The target is a cohesin domain-containing protein from Acidobacteriota, possibly just one domain of it: MTQPAGSTFAVNVLLTGAQNVYSVPLQVSYDPKVLQVVNVSNGGLLSQDGQAVALVHRDDEQSGALQITATRPPGSAGISGQGAVVTLTFMAKASGQSTLTISKGGAKDPSMQSLPVSGAVATVTVQ

The starting antibody Fv, with VH and VL each numbered sequentially: VH: EVQLVESGGGLVQPGGSLRLSCAASGFTSSSYMRHWVRQAPGKGLEWVASIFTDTGSTYYADSVKGRFTISADTSKNTAYLQMNSLRAEDTAVYYCARDSKGANGLFLWYWGQGTLVTVSS VL: DIQMTQSPSSLSASVGDRVTITCRASQSDINLYAWYQQKPGKAPKLLIYSASNLASGVPSRFSGSRSGTDFTLTISSLQPEDFATYYCQQLIQSPYTFGQGTKVEIK

In silico complex, binder last:
Amino acid sequence: MTQPAGSTFAVNVLLTGAQNVYSVPLQVSYDPKVLQVVNVSNGGLLSQDGQAVALVHRDDEQSGALQITATRPPGSAGISGQGAVVTLTFMAKASGQSTLTISKGGAKDPSMQSLPVSGAVATVTVQ
Amino acid sequence: EVQLVESGGGLVQPGGSLRLSCAASGFTSSSYMRHWVRQAPGKGLEWVASIFTDTGSTYYADSVKGRFTISADTSKNTAYLQMNSLRAEDTAVYYCARDSKGANGLFLWYWGQGTLVTVSS
Amino acid sequence: DIQMTQSPSSLSASVGDRVTITCRASQSDINLYAWYQQKPGKAPKLLIYSASNLASGVPSRFSGSRSGTDFTLTISSLQPEDFATYYCQQLIQSPYTFGQGTKVEIK
């Protein structure tokens, strides 16, 4: 995808084929010389039933590593379906190219047992 | 306590130059961006210029492009606005502003009290 | 460029009134919109960020909402200290434009 410098854009982190998902811890890698994280928001998948989502995130802009955990309320059931877990808003601050990589992508059920997931890669070009 | 302080305003003739400074103090981290916003007497807010302090990337309003230059000295926690070829319509109070850094986005959380620039014969 | 059309330009209200101010962006669905309050002779103060979040220290009578490219600032029960001028701003793309302002005056 291509973005002009000085613009912002949103990226959805999708989970397809979710079964009984309670918590999603993930890391997003980006080039901090090209992109700035400006917001991390609920994507809607984990709140399909109207329950609140706890969204904890920490951005290490030196390394370009954004840690996120999206979690349903304590004691709630998991969610099944597909959709965005989180929405990431970036600022394109300098010309160049950045890869967005989901590393440590995982999901947990209400018993904190791991569920299978796969990583994702995207490329953003800033002009 | 956190503080932004503008300086360098004053009276200048059309076609003249002026350099504004914005010193930041009391902050525990640097900002992502520094901004200049101006307000002509009796008028609304007008965004003027912004700079990313880490990369030096700059952005300008069309009304000042080519005449004004924003810069930053991160070692002094200070942003500058060099204003050249000044015109009467540049008469305004000039505010500097910065974000809070982190996941609160790039919003203008902190503002200085402003410095008046008057461009008049 | 994203144009920010703010309405009304002014309004008169009494203490206790519910006040609504609207900003329309010419494009973009990203929610990087802010509201600022400015009193005469003072610098602006951030009230609302990301369209709907209260800045720290802002009273709960202030709220923001968004529907598409329209977003509103609501003051649920106007207080004497709320008579001021209010501005919206987009931080979505350069130029980071402000709305024209809305002056809230005592009736």

All structures and binding effects here are computed predictions, not experimental results.

## VH Gly105 to Arg

What happens when VH Gly105, in CDR-H3, becomes Arg? The mutation is predicted to be beneficial. Glycine offers only a backbone hydrogen bond to target Val38. Arginine instead packs against and hydrogen-bonds to target Gln36, and forms a salt bridge with Glu61, suggesting that reach and positive charge suit this spot. This mutant becomes the parent sequence, on which further mutations are made.

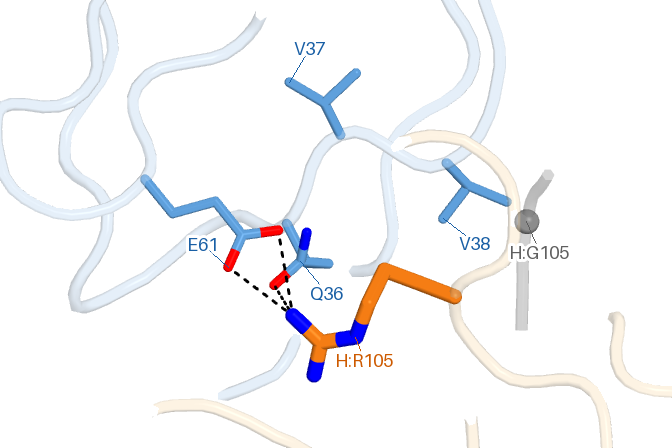
VH Gly105 to Arg near target Gln36, Val38 and Glu61, with the old side chain gray, the new one orange and target residues blue. The close-ups each come from a single predicted structure, whose polar contacts are dashed; the text goes by what most predictions agree on, which may be fewer bonds.

## VL Tyr96 to Ala

How does Ala fare in place of VL Tyr96, in CDR-L3? It comes out behind in the prediction. Tyrosine hydrogen-bonds to the backbone of target Gly6 and rests against Met91, while alanine makes no lasting contact, presumably being too short. Contacts gained elsewhere do not compensate, and Tyr stays.

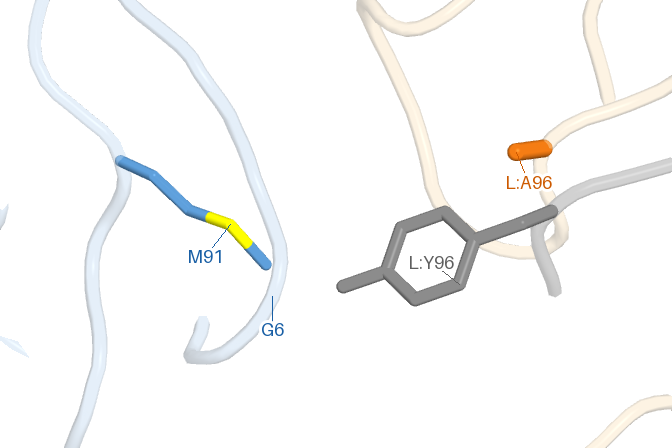
VL Tyr96 to Ala, with target Gly6 and Met91.

## VH Phe52 to Asp

What does changing VH Phe52 to Asp do in CDR-H2? It is predicted to be strongly deleterious. Phenylalanine lies against target Met91 and Lys93, probably favoring their nonpolar stretches. The mutant cannot be placed reliably on the target, so its contacts are unknown, and it is dropped.

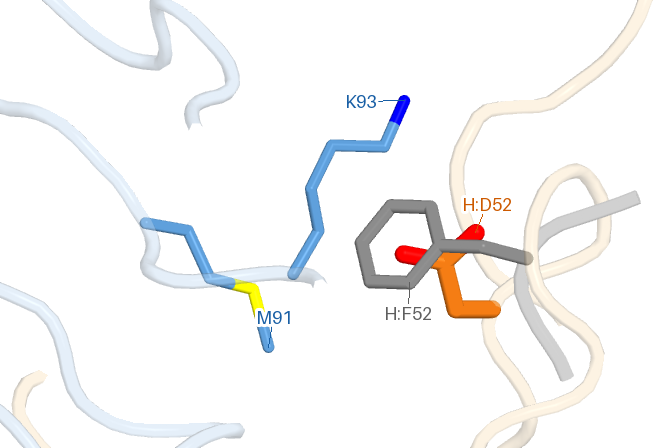
VH Phe52 to Asp, with target Met91 and Lys93.

## VH Ser31 to Asn

What if VH Ser31, in CDR-H1, becomes Asn? This mutant comes out far ahead in the prediction. Serine only grazes target Glu61 and Lys93, whereas the longer asparagine hydrogen-bonds to Glu61. Added packing may also help: VH Met33 and Tyr59 meet target Met91, and VH Phe52 meets target Gln36. Asn31 joins the parent sequence.

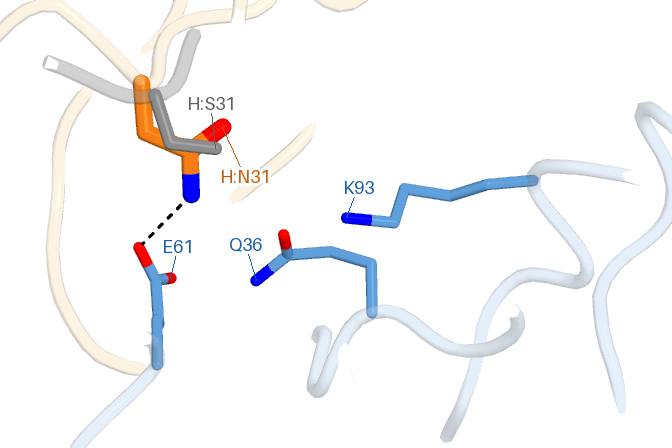
VH Ser31 to Asn, with target Gln36, Glu61 and Lys93.

## VH Phe52 to Leu

How does the model treat VH Phe52 to Leu? It falls far behind and is discarded. Leucine keeps the packing on target Met91 and Lys93 but misses Gln36, and VH Asn31 loses its hydrogen bond to target Glu61. Hydrophobicity alone seems insufficient without a broad ring.

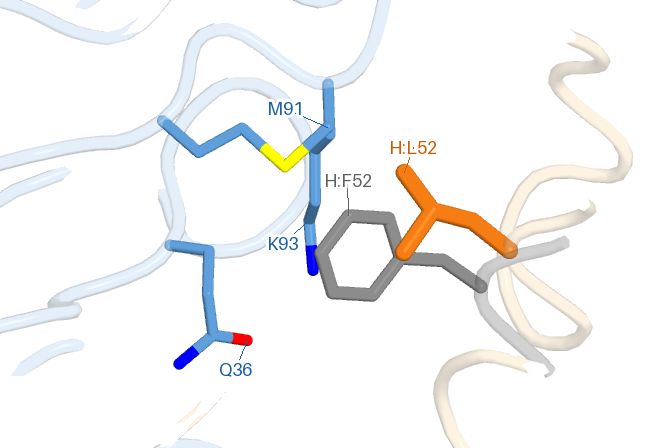
VH Phe52 to Leu, with target Gln36, Met91 and Lys93.

## VL Tyr96 to Arg

What follows from VL Tyr96 to Arg? The predicted effect is strongly deleterious, so Tyr remains. Arginine preserves the hydrogen bond to target Gly6 and touches Met91, but VL Ser94 and Gln93 lose hold of target Gly6 and Ser7, and VH Arg105 leaves target Val38. The flexible, charged side chain may unsettle its neighbors.

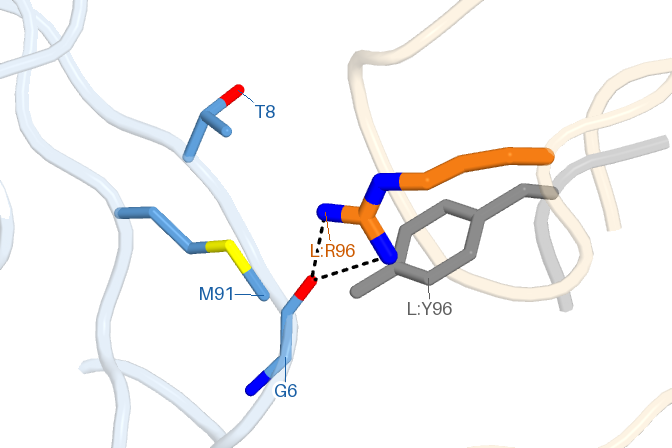
VL Tyr96 to Arg, with target Gly6, Thr8 and Met91.

## VL Ser94 to Asn

Does VL Ser94 to Asn, in CDR-L3, make a difference? It is predicted to be neutral. Both residues bond backbone to backbone with target Gly6, which probably makes the side chain secondary, though asparagine adds some packing there. The parent sequence keeps Ser.

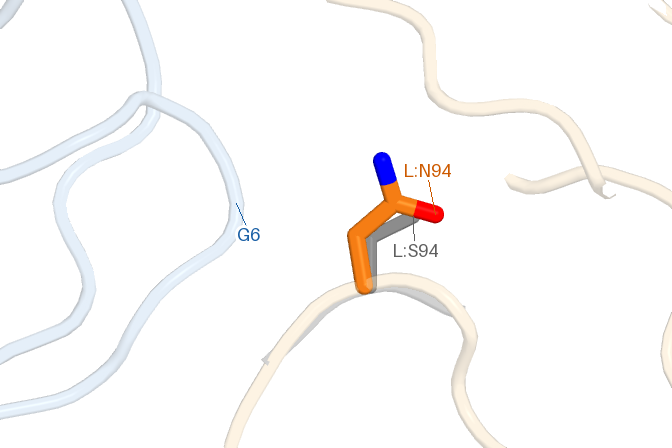
VL Ser94 to Asn, with target Gly6.

## VH Ser57 to Trp

What happens with Trp replacing VH Ser57 in CDR-H2? The mutant comes out far behind in the prediction and is set aside. Serine's hydrogen bond to the backbone of target Lys93 gives way to packing on Ala94. A small polar group appears to suit this target loop better than a bulky ring.

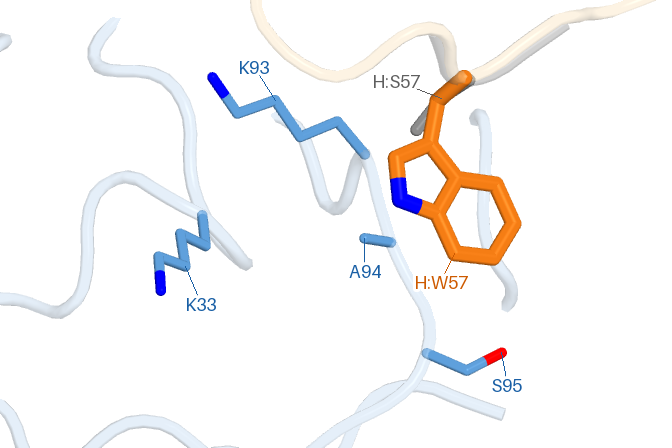
VH Ser57 to Trp, with target Lys33, Lys93 and Ala94.

## VL Leu32 to Ile

How does VL Leu32 to Ile, in CDR-L1, fare? It is predicted to be deleterious, and Leu stays. Leucine contacts target Thr8 and Val38; isoleucine trades Thr8 for Thr89, while VH Arg105 loses its packing on target Val38. As the two are isomers, shape likely matters.

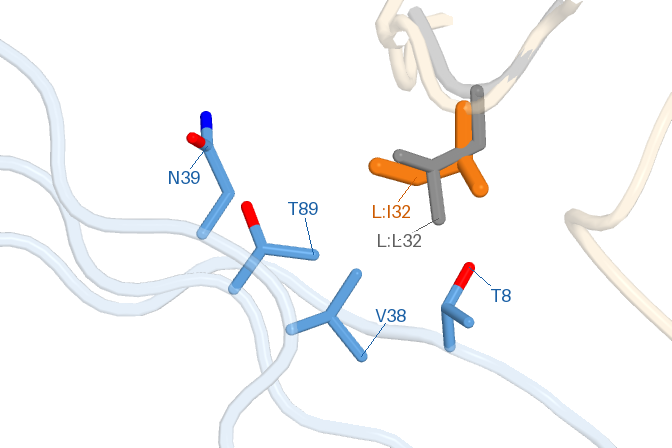
VL Leu32 to Ile, with target Thr8, Val38 and Thr89.

## VL Leu91 to Gln

What comes of VL Leu91 to Gln in CDR-L3? The prediction is essentially unchanged, as the mutant comes out level. Either residue merely brushes target Thr8, so polarity here probably matters little to the interface. Leu is retained.

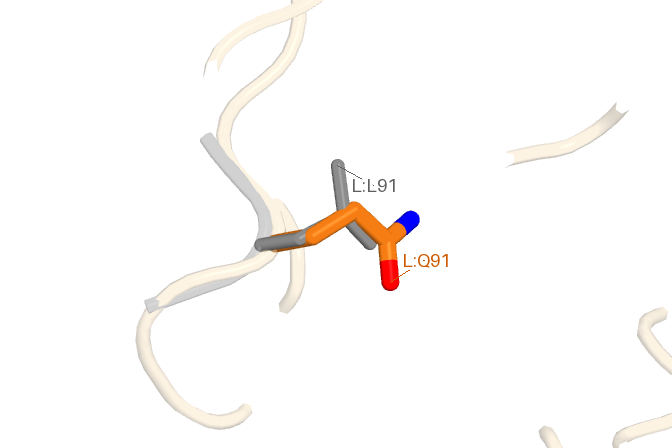
VL Leu91 to Gln, with no target residue close enough to draw.

## VH Leu106 to Gly

What if VH Leu106, in CDR-H3, becomes Gly? The mutation is predicted to be strongly deleterious and is not kept. Leucine covers target Val38 and Met91, whereas glycine scarcely reaches Gln36. VH Tyr59 also loses target Met91. This hydrophobic patch seems to need a nonpolar side chain over it.

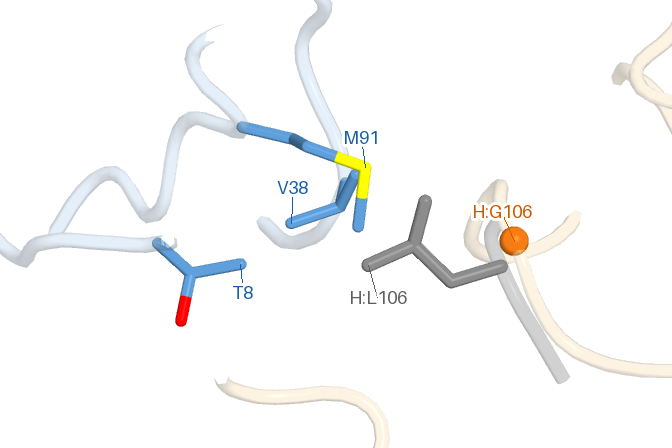
VH Leu106 to Gly, with target Thr8, Val38 and Met91.

## VH Asp54 to Ala

What is the effect of VH Asp54 to Ala in CDR-H2? The model finds it neutral. Aspartate's salt bridge with target Lys93 disappears, and alanine adds no stable contact. Perhaps the bridge barely repays the cost of shedding water from its charges. The parent sequence keeps Asp.

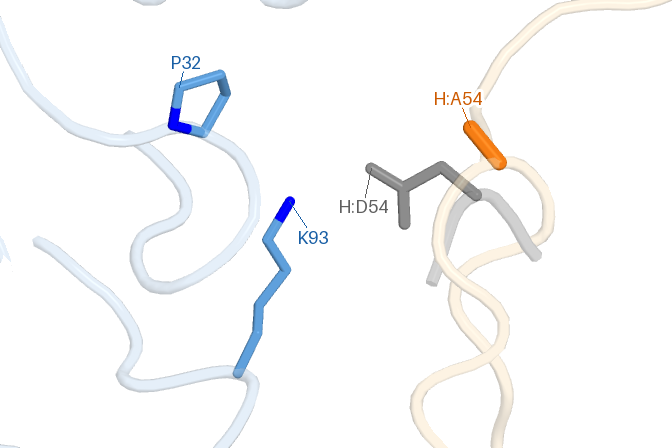
VH Asp54 to Ala, with target Pro32 and Lys93.

## VH Asn31 to His

How does His compare with VH Asn31? It lands far behind in the prediction, so Asn stays. The hydrogen bond to target Glu61 goes, with histidine only skimming Glu61 and Gln62. VH Met33 and Arg105 also lose their packing on target Met91 and Val38, respectively. Asparagine's amide may have a reach and geometry that neither serine nor histidine matches.

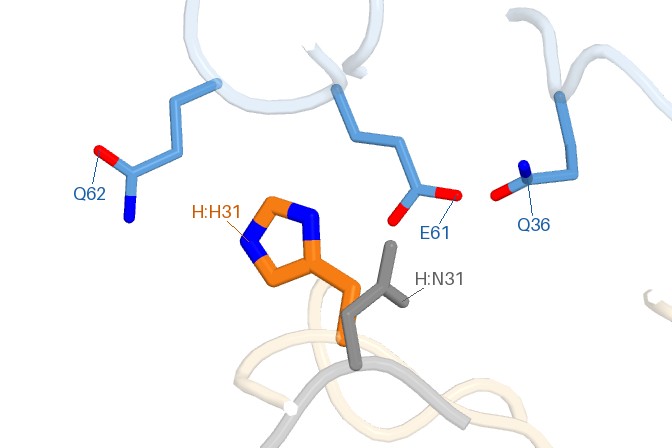
VH Asn31 to His, with target Gln36, Glu61 and Gln62.

## VL Tyr96 to Lys

Where does VL Tyr96 to Lys leave the design? It ends up far behind in the prediction, and Tyr is kept. Lysine loses the hydrogen bond to target Gly6 and hardly touches Met91. As with arginine, VL Gln93 and Ser94 lose their contacts, suggesting that tyrosine helps position the loop.

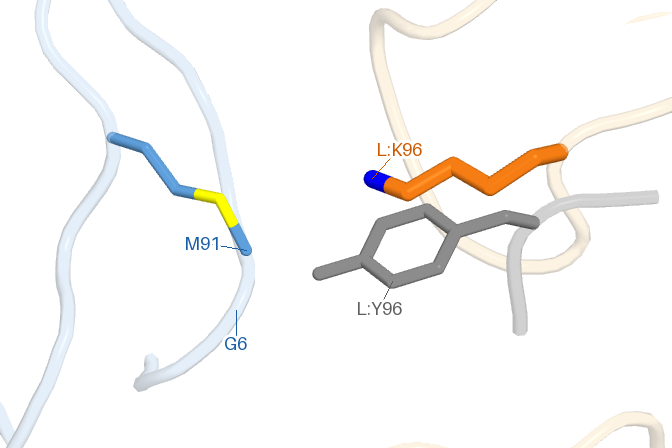
VL Tyr96 to Lys, with target Gly6 and Met91.

## VH Phe52 to Trp

What does VH Phe52 to Trp do? It is predicted to be beneficial and enters the parent sequence. Tryptophan meets the same target residues as phenylalanine, Gln36, Met91 and Lys93, perhaps covering them more fully. VH Asn104 gains packing on target Asn39, while VH Arg105 gives up its hydrogen bond to target Gln36.

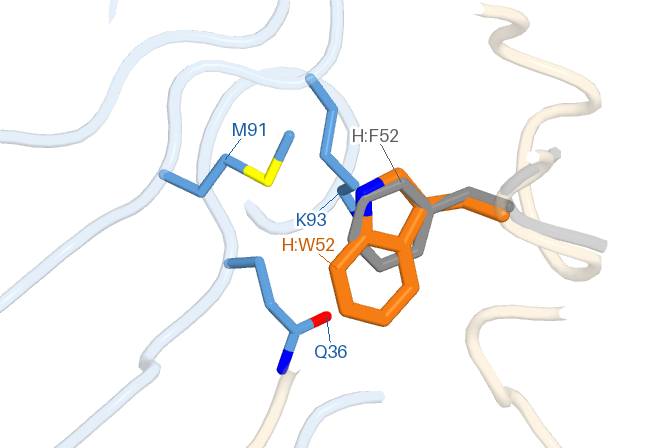
VH Phe52 to Trp, with target Gln36, Met91 and Lys93.

## What the target wants

The best design carries VH Ser31 to Asn, Phe52 to Trp and Gly105 to Arg, and comes out far ahead of the start, with a confidently predicted interface: VH: EVQLVESGGGLVQPGGSLRLSCAASGFTSSNYMRHWVRQAPGKGLEWVASIWTDTGSTYYADSVKGRFTISADTSKNTAYLQMNSLRAEDTAVYYCARDSKGANRLFLWYWGQGTLVTVSS VL: DIQMTQSPSSLSASVGDRVTITCRASQSDINLYAWYQQKPGKAPKLLIYSASNLASGVPSRFSGSRSGTDFTLTISSLQPEDFATYYCQQLIQSPYTFGQGTKVEIK

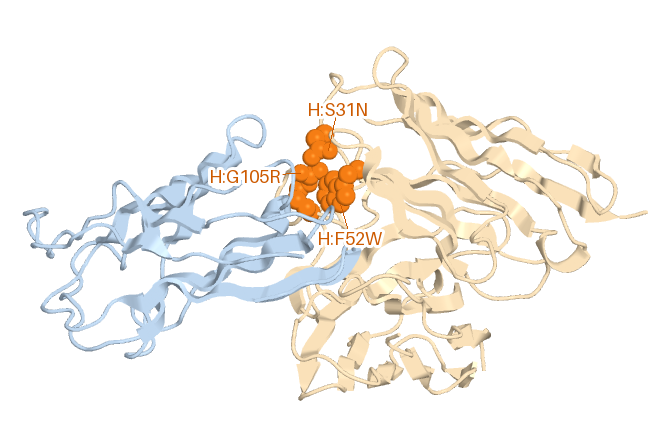
The final complex, with the target pale blue, the binder pale orange and the mutated side chains as orange spheres.

The predictions favor covering target Met91 and Val38 with nonpolar groups: a large aromatic at VH 52 over Met91, Leu at VH 106 over both, and Leu at VL 32 against Val38 and Thr8. Around target Gln36 and Glu61, they favor an amide at VH 31 and a long, positive side chain at VH 105. Exposed target backbone suits hydroxyl groups, from VH Ser57 at Lys93 and VL Tyr96 at Gly6.

They disfavor Asp or Leu at VH 52, Gly at VH 106, Trp at VH 57, His at VH 31, Ile at VL 32, and Ala, Arg or Lys at VL 96. VH 54, VL 91 and VL 94 each tolerate the one mutation tried.